Q: One glutamate on the target is flanked by an arginine, a tyrosine and an asparagine from an antibody Fv. The target is bacterial large ribosomal subunit protein uL29.

Its sequence is: MKNSEITALSAEDLQEKLNTEKANLQTMRFAHAISPLENPIKIRETKRLVARLSTEVRRRENEANS

The starting Fv is: VH: EVQLLESGGGLVQPGGSLRLSCAASGFTLSSHRMSWVRQAPGKGLEWVSSIRADSGKTYYADSVKGRFTISRDNSKNTLYLQMNSLRAEDTAVYYCARGPHPSVVYTIPMDVWGQGTTVTVSS VL: QAVLTQPASLSASPGASASLTCTLRSGLDVGINDIYWYQQKPGSPPQYLLRYESDSDKQQGSGVPSRFSGSKDASANAGILLISGLQSEDEADYYCMISLNNVYVFGGGTKLTVL

Folding the sequences together gives this model.
Amino acid sequence: MKNSEITALSAEDLQEKLNTEKANLQTMRFAHAISPLENPIKIRETKRLVARLSTEVRRRENEANS
Amino acid sequence: EVQLLESGGGLVQPGGSLRLSCAASGFTLSSHRMSWVRQAPGKGLEWVSSIRADSGKTYYADSVKGRFTISRDNSKNTLYLQMNSLRAEDTAVYYCARGPHPSVVYTIPMDVWGQGTTVTVSS
Amino acid sequence: QAVLTQPASLSASPGASASLTCTLRSGLDVGINDIYWYQQKPGSPPQYLLRYESDSDKQQGSGVPSRFSGSKDASANAGILLISGLQSEDEADYYCMISLNNVYVFGGGTKLTVL
């Protein structure tokens, strides 16, 4: 997902996308704990997307509070 | 001063209907995600329903889907919960709660709460 | 299985600390969930206390004393509310909450008694 797509999300859509990707990450981590071979690259990619979405969440939060 | 005031609670028979209101003052209700949360006597909190500020998209707990409808009237700055096919287990204090503004990312899901209105469903 | 499990009650002495746990069910990971905490005193609506994701991603509610803090115990899959320097007014019910697929889920609550 491109950074321009992230910055274009409405506040409520951004939060829903973040929640969806966190749910995906939980599913992949649980599956990895059961069978640890299949998803290390996808887990890392999803962690990065969660971090990027969270960063944009915090950026907007800081702007609203300044 | 930011305030929420619930009303419309009362005694109703099983299978009946009731509409709760939540009047907002000190802010524009339609600019926030709004929620209903209930608490049965002596029990914990249960989230019931939310409505998004920007899209008006609605969400419901499984326990109330198909029976309850959240809505709002922007001209009256008021949130509603239409409750149909009421059951004894719907007996609770119902709170409305204010959530995040659509221009500010969701950080406090329910920061301002009303005092609640009591719904009693009994035969 | 309940989504969030909290002990029903906890007692602690004035001036001591209380550690309130909120355990997520199997299949959920405390490490990636924001844990929200609410306080409710008898006869009053709940009040927001704080959110905890990590030490670098947390938020204290307005007017909430710094003696209230959040953490996580990954080995127990649990969020933790720590209340230090307990005062009599801290006697209340405490609820944890998460957002799960954009709906909110509360724990069953813990009644804290300050003796």
């Amino acid at each position: 997902m491109k950074n321009s797509e992230i910055t274009a999300l409405s506040a409520e859509d951004l939060q829903e996308k973040l929640n969806t990707e966190k749910a995906n990450l939980q599913t992949m981590r649980f599956a990895h704990a059961i069978s640890p071979l299949e998803n290390p690259i996808k887990i890392r990619e999803t962690k990065r997307l969660v971090a990027r979405l969270s960063t944009e969440v915090r950026r907007r939060e800081n702007e609203a509070n300044s | 001063e930011v305030q929420l005031l619930e009303s419309g609670g009362g005694l109703v028979q099983p299978g009946g209907s009731l509409r709760l209101s939540c009047a907002a003052s000190g802010f524009t209700l339609s600019s926030h995600r709004m929620s209903w949360v209930r608490q049965a006597p002596g029990k914990g909190l249960e989230w019931v329903s939310s409505i998004r500020a920007d899209s008006g998209k609605t969400y419901y707990a499984d326990s109330v889907k198909g029976r309850f409808t959240i809505s709002r009237d922007n001209s009256k700055n008021t949130l509603y919960l239409q409750m149909n096919s009421l059951r004894a287990e719907d007996t609770a204090v119902y709170y409305c709660a204010r959530g995040p503004h659509p221009s500010v990312v969701y950080t406090i899901p329910m920061d301002v709460w009303g005092q609640g209105t009591t719904v009693t469903v009994s035969s | 299985q309940a989504v969030l499990t909290q002990p029903a009650s906890l007692s602690a002495s004035p001036g001591a600390s209380a550690s309130l746990t909120c355990t997520l069910r199997s299949g959920l990971d405390v490490g990636i969930n924001d844990i929200y905490w609410y306080q409710q005193k008898p006869g009053s609506p709940p009040q927001y206390l704080l959110r905890y994701e990590s030490d670098s991603d947390k938020q204290q509610g307005s007017g909430v004393p710094s003696r209230f803090s959040g953490s996580k115990d990954a080995s127990a899959n649990a969020g933790i509310l720590l209340i230090s320097g307990l005062q009599s007014e801290d006697e209340a019910d405490y609820y944890c909450m998460i957002s799960l697929n954009n709906v909110y889920v509360f724990g069953g609550g813990t009644k804290l008694t300050v003796l």

How should I read the comparisons?

A: Structures and changes in binding alike are predictions, not measurements. Each variant is compared with its parent, the best design so far. Numbering runs sequentially along each chain, making that glutamate Glu16. Antibody residues are marked heavy-chain or light-chain.

Q: What does aspartate in place of light-chain Glu53 do?

A: Predicted affinity is about the same. The CDR-L2 glutamate only grazes target Lys22, and the shorter aspartate has no lasting contact, so there seems little to lose. The parent stays.

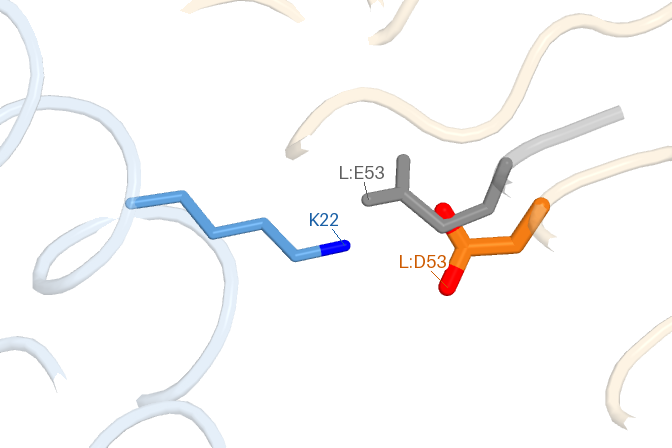
Aspartate in place of light-chain Glu53 near target Lys22, with the old side chain gray, the new one orange and target residues blue. These views use one predicted model apiece and draw its polar contacts as dashes; the text goes by what most predictions agree on, which may be fewer bonds.

Q: And histidine in place of heavy-chain Tyr59?

A: It is predicted to be harmless, but is not kept. Either ring hydrogen-bonds from CDR-H2 to target Glu16, which probably explains the tie.

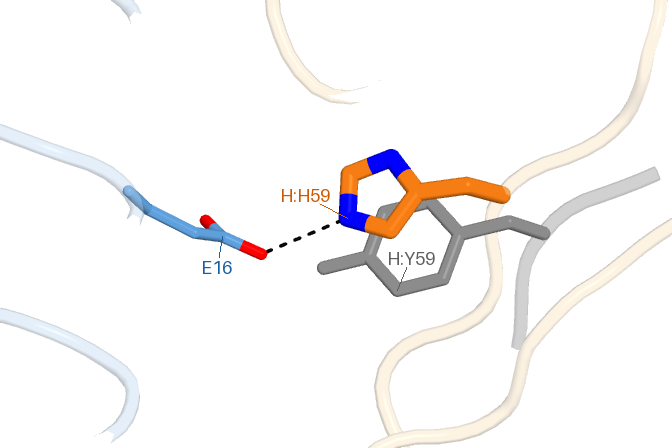
Histidine in place of heavy-chain Tyr59, with target Glu16.

Q: What about tyrosine in place of heavy-chain Arg52?

A: That is a large predicted loss. The CDR-H2 arginine forms salt bridges with target Glu12, Asp13 and Glu16 and lies against both glutamates. The variant cannot be placed reliably, plausibly because neutral tyrosine offers this acidic patch no opposite charge.

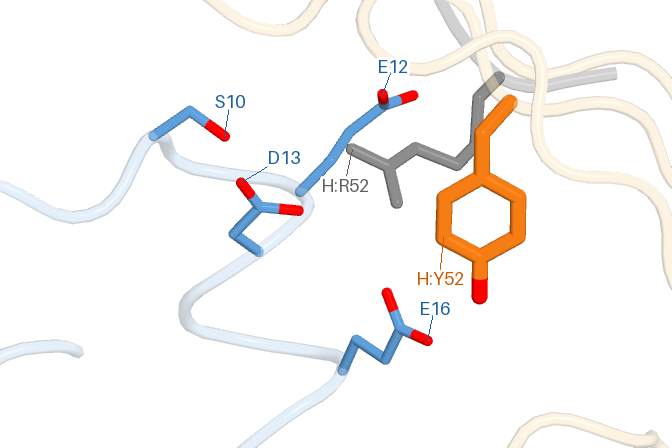
Tyrosine in place of heavy-chain Arg52, with target Ser10, Glu12, Asp13 and Glu16.

Q: Isoleucine in place of heavy-chain Val104?

A: It comes out level in the prediction. The CDR-H3 valine skims target Ala11 and Ala64, while the larger isoleucine rests against Ala64 without evident benefit. Valine stays.

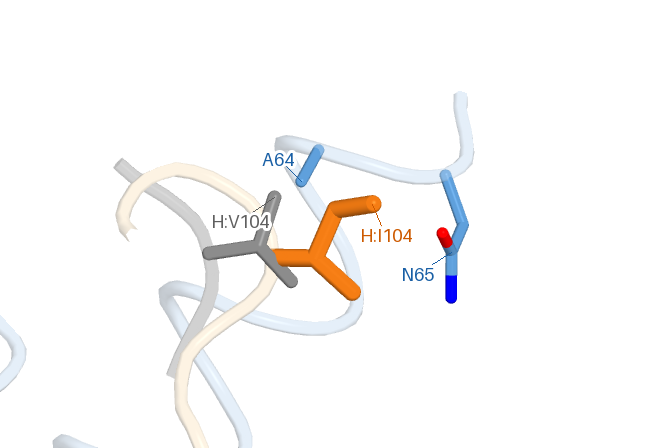
Isoleucine in place of heavy-chain Val104, with target Ala64 and Asn65.

Q: Valine in place of heavy-chain Arg33, with phenylalanine in place of heavy-chain Ala53?

A: The pair badly underperforms in silico. In the parent, the CDR-H1 arginine brushes target Glu12 and the CDR-H2 alanine makes a backbone hydrogen bond to it. The variant's placement is uncertain. Lost positive charge or added bulk could be responsible.

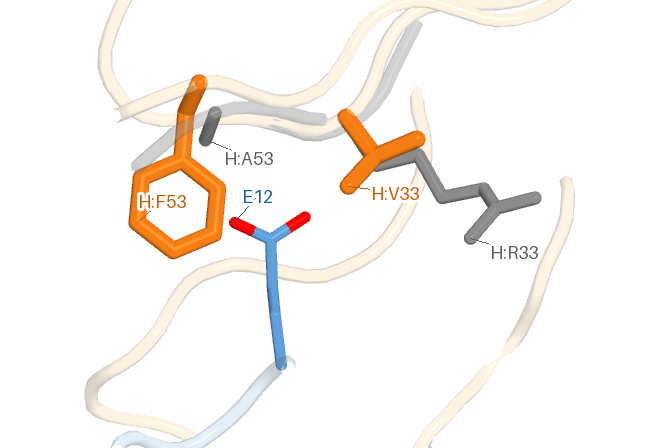
Valine in place of heavy-chain Arg33 and phenylalanine in place of heavy-chain Ala53, overlaid on the parent's pose near target Glu12.

Q: Methionine in place of heavy-chain Tyr59, with arginine in place of light-chain Asn33?

A: Predicted affinity is far lower. The tyrosine hydrogen-bonds to target Glu16 and the CDR-L1 asparagine to target Gln26. Both bonds may be lost, but the variant has no trustworthy bound model, and neither replacement can be singled out.

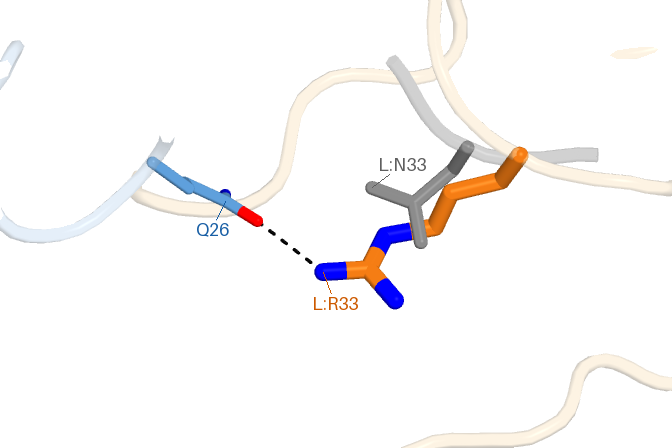
Arginine in place of light-chain Asn33, with target Gln26.

Q: How about lysine in place of heavy-chain Asp54, plus aspartate in place of light-chain Glu53?

A: The prediction is essentially unchanged, so neither is kept. In CDR-H2, lysine retains the backbone hydrogen bond to target Glu12 and removes a negative charge beside it, but gives up packing there and a hydrogen bond to target Ser10. These effects may cancel. The light-chain aspartate again makes no lasting contact.

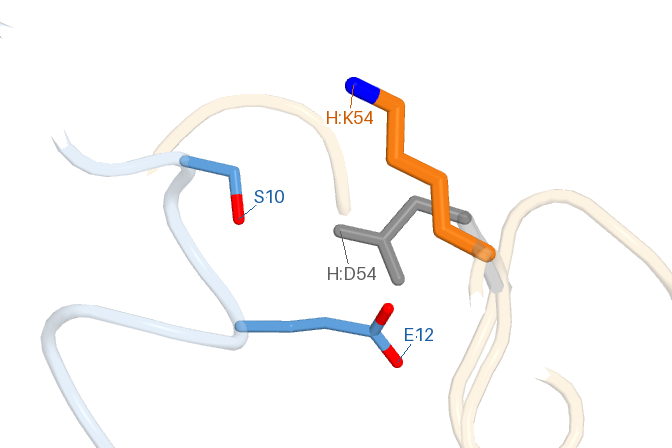
Lysine in place of heavy-chain Asp54, with target Ser10 and Glu12.

Q: Glycine in place of light-chain Asn101?

A: This comes out ahead in the prediction and becomes the parent. The CDR-L3 asparagine hardly reaches target Ala23, whereas glycine makes a backbone hydrogen bond to target Asn19, although light-chain Asn102 loses its own bond there. Heavy-chain Pro102 also settles against target Glu12. Glycine's small size and flexibility may let the loop sit more comfortably.

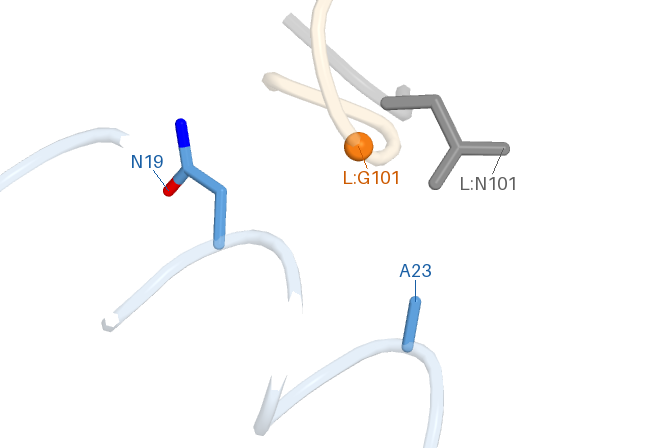
Glycine in place of light-chain Asn101, with target Asn19 and Ala23.

Q: Methionine in place of heavy-chain Val104, with histidine in place of light-chain Asn102?

A: Together they are predicted to be harmful. Methionine lies against target Ala64, as valine does in this parent. Histidine keeps asparagine's packing against target Glu16 and adds a hydrogen bond. These contacts do not explain the loss.

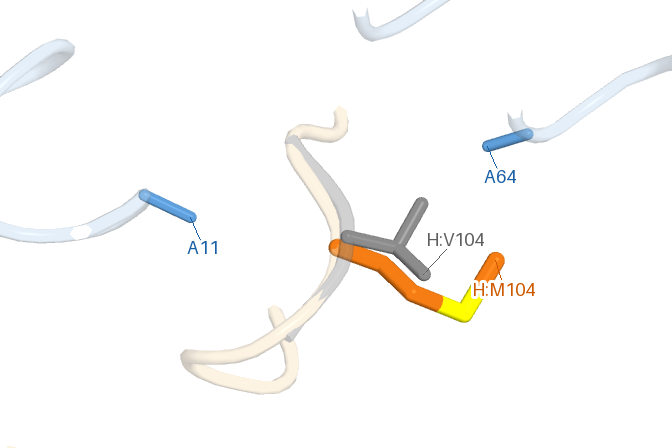
Methionine in place of heavy-chain Val104, with target Ala11 and Ala64.

Q: What happens with tryptophan in place of light-chain Gly27?

A: It roughly ties in silico, and glycine stays. The CDR-L1 glycine grazes target Gln26 and Phe30. Tryptophan leans on Phe30, but heavy-chain Pro102 no longer rests against target Glu12, perhaps offsetting the aromatic contact.

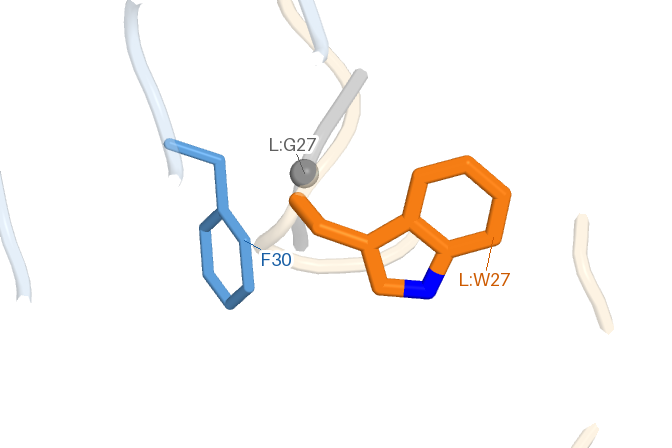
Tryptophan in place of light-chain Gly27, with target Phe30.

Q: Isoleucine in place of light-chain Asn102?

A: Predicted affinity is higher, and the replacement carries forward. Both side chains press against target Glu16, so the contacts alone give no reason. Nonpolar isoleucine may better suit the hydrocarbon part of that glutamate.

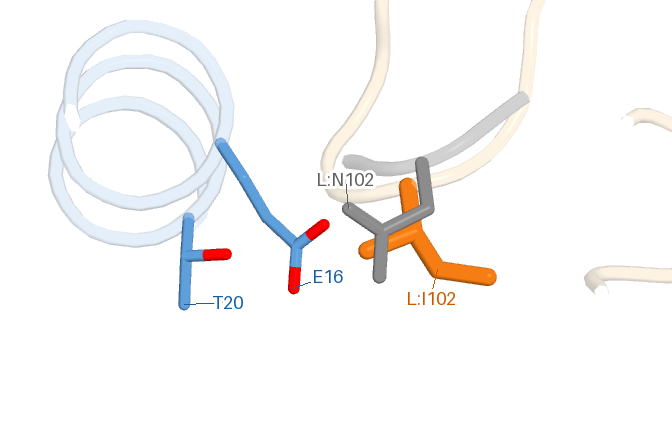
Isoleucine in place of light-chain Asn102, with target Glu16 and Thr20.

Q: And asparagine in place of light-chain Gly101?

A: The reversal comes out far behind in the prediction. Glycine in this parent only skims target Asn19, Thr20 and Ala23. Asparagine makes a backbone hydrogen bond to Asn19 and another hydrogen bond to Thr20, yet light-chain Asp57 loses its packing against target Arg58. Accommodating the side chain may cost more than those bonds return.

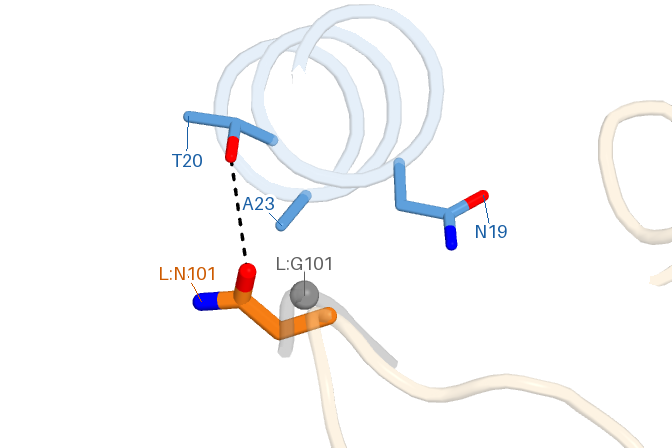
Asparagine in place of light-chain Gly101, with target Asn19, Thr20 and Ala23.

Q: Alanine in place of heavy-chain Asp54, with threonine in place of light-chain Gly101?

A: The predicted loss is large. Alanine keeps only the backbone bond to target Glu12, while threonine gains a backbone bond to target Asn19. Elsewhere, packing against target Arg60 and Gln26 disappears. The earlier variants make losing glycine the likelier cause, though this pair does not isolate it.

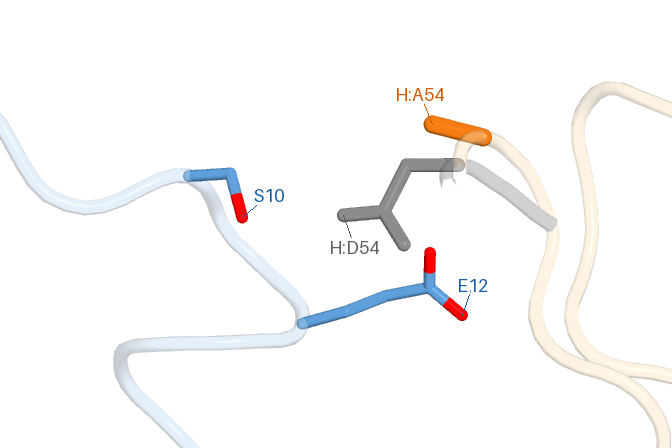
Alanine in place of heavy-chain Asp54, with target Ser10 and Glu12.

Q: Histidine in place of light-chain Leu28, with threonine in place of light-chain Ser99?

A: This variant underperforms in silico. The CDR-L1 leucine sits against target Gln26, which histidine scarcely reaches. In CDR-L3, serine and threonine both just brush target Asn19. The lost packing may matter, but either replacement could contribute.

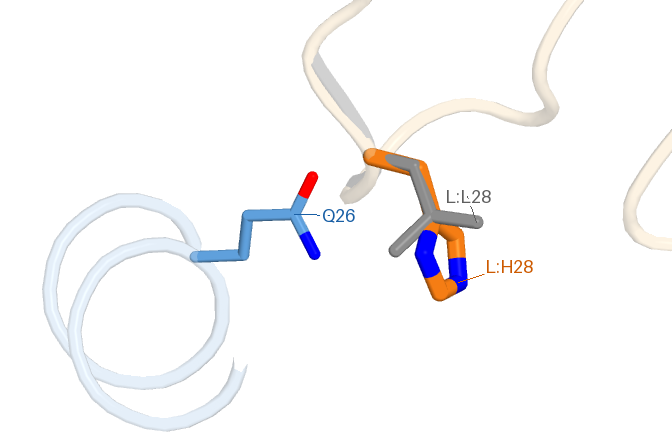
Histidine in place of light-chain Leu28, with target Gln26.

Q: Glycine in place of heavy-chain Pro100, with serine in place of light-chain Asp34?

A: This is a predicted gain, and both are kept. Neither proline nor glycine holds a target contact from that CDR-H3 position. In CDR-L1, serine gives up aspartate's salt bridge to target Lys22, and light-chain Glu53 takes it over. The new pairing or a freer heavy-chain loop might help, but the credit cannot be divided.

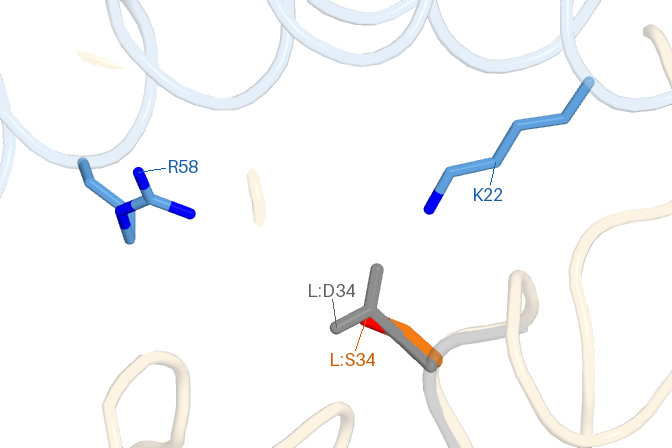
Serine in place of light-chain Asp34, with target Lys22 and Arg58.

Q: Which design ranks highest overall?

A: The one combining heavy-chain Gly100 with light-chain Ser34, Gly101 and Ile102. Its predicted affinity is far higher than the starting design's, and its interface is modelled with confidence.

Its sequence is: VH: EVQLLESGGGLVQPGGSLRLSCAASGFTLSSHRMSWVRQAPGKGLEWVSSIRADSGKTYYADSVKGRFTISRDNSKNTLYLQMNSLRAEDTAVYYCARGGHPSVVYTIPMDVWGQGTTVTVSS VL: QAVLTQPASLSASPGASASLTCTLRSGLDVGINSIYWYQQKPGSPPQYLLRYESDSDKQQGSGVPSRFSGSKDASANAGILLISGLQSEDEADYYCMISLGIVYVFGGGTKLTVL

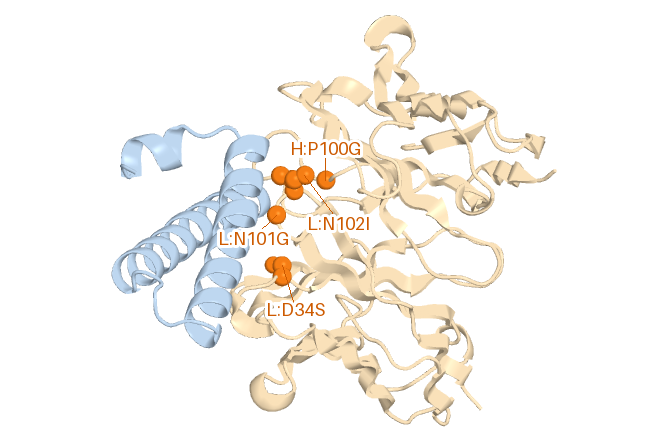
The final complex, with the target pale blue, the binder pale orange and side chains that differ from the start as orange spheres.

Q: What does this target want from a binder?

A: The predictions favor a positive side chain, heavy-chain Arg52, at the target's acidic patch of Glu12, Asp13 and Glu16, supported by a hydrogen-bonding ring at heavy-chain position 59. Along the same target helix, light-chain Ile32 provides nonpolar packing, light-chain Asn33 hydrogen-bonds to target Gln26, and light-chain Glu53 and Asp29 pair with target Lys22 and Arg29. Heavy-chain Val104, Val105 and Thr107 meet the target's Val57 to Ala64 stretch with packing and a hydrogen bond.

They also favor glycine at light-chain 101, nonpolar isoleucine at light-chain 102, and heavy-chain Gly100 together with light-chain Ser34. They argue against trading heavy-chain Arg52 for a neutral ring, and against putting a side chain at light-chain 101, even one that adds hydrogen bonds.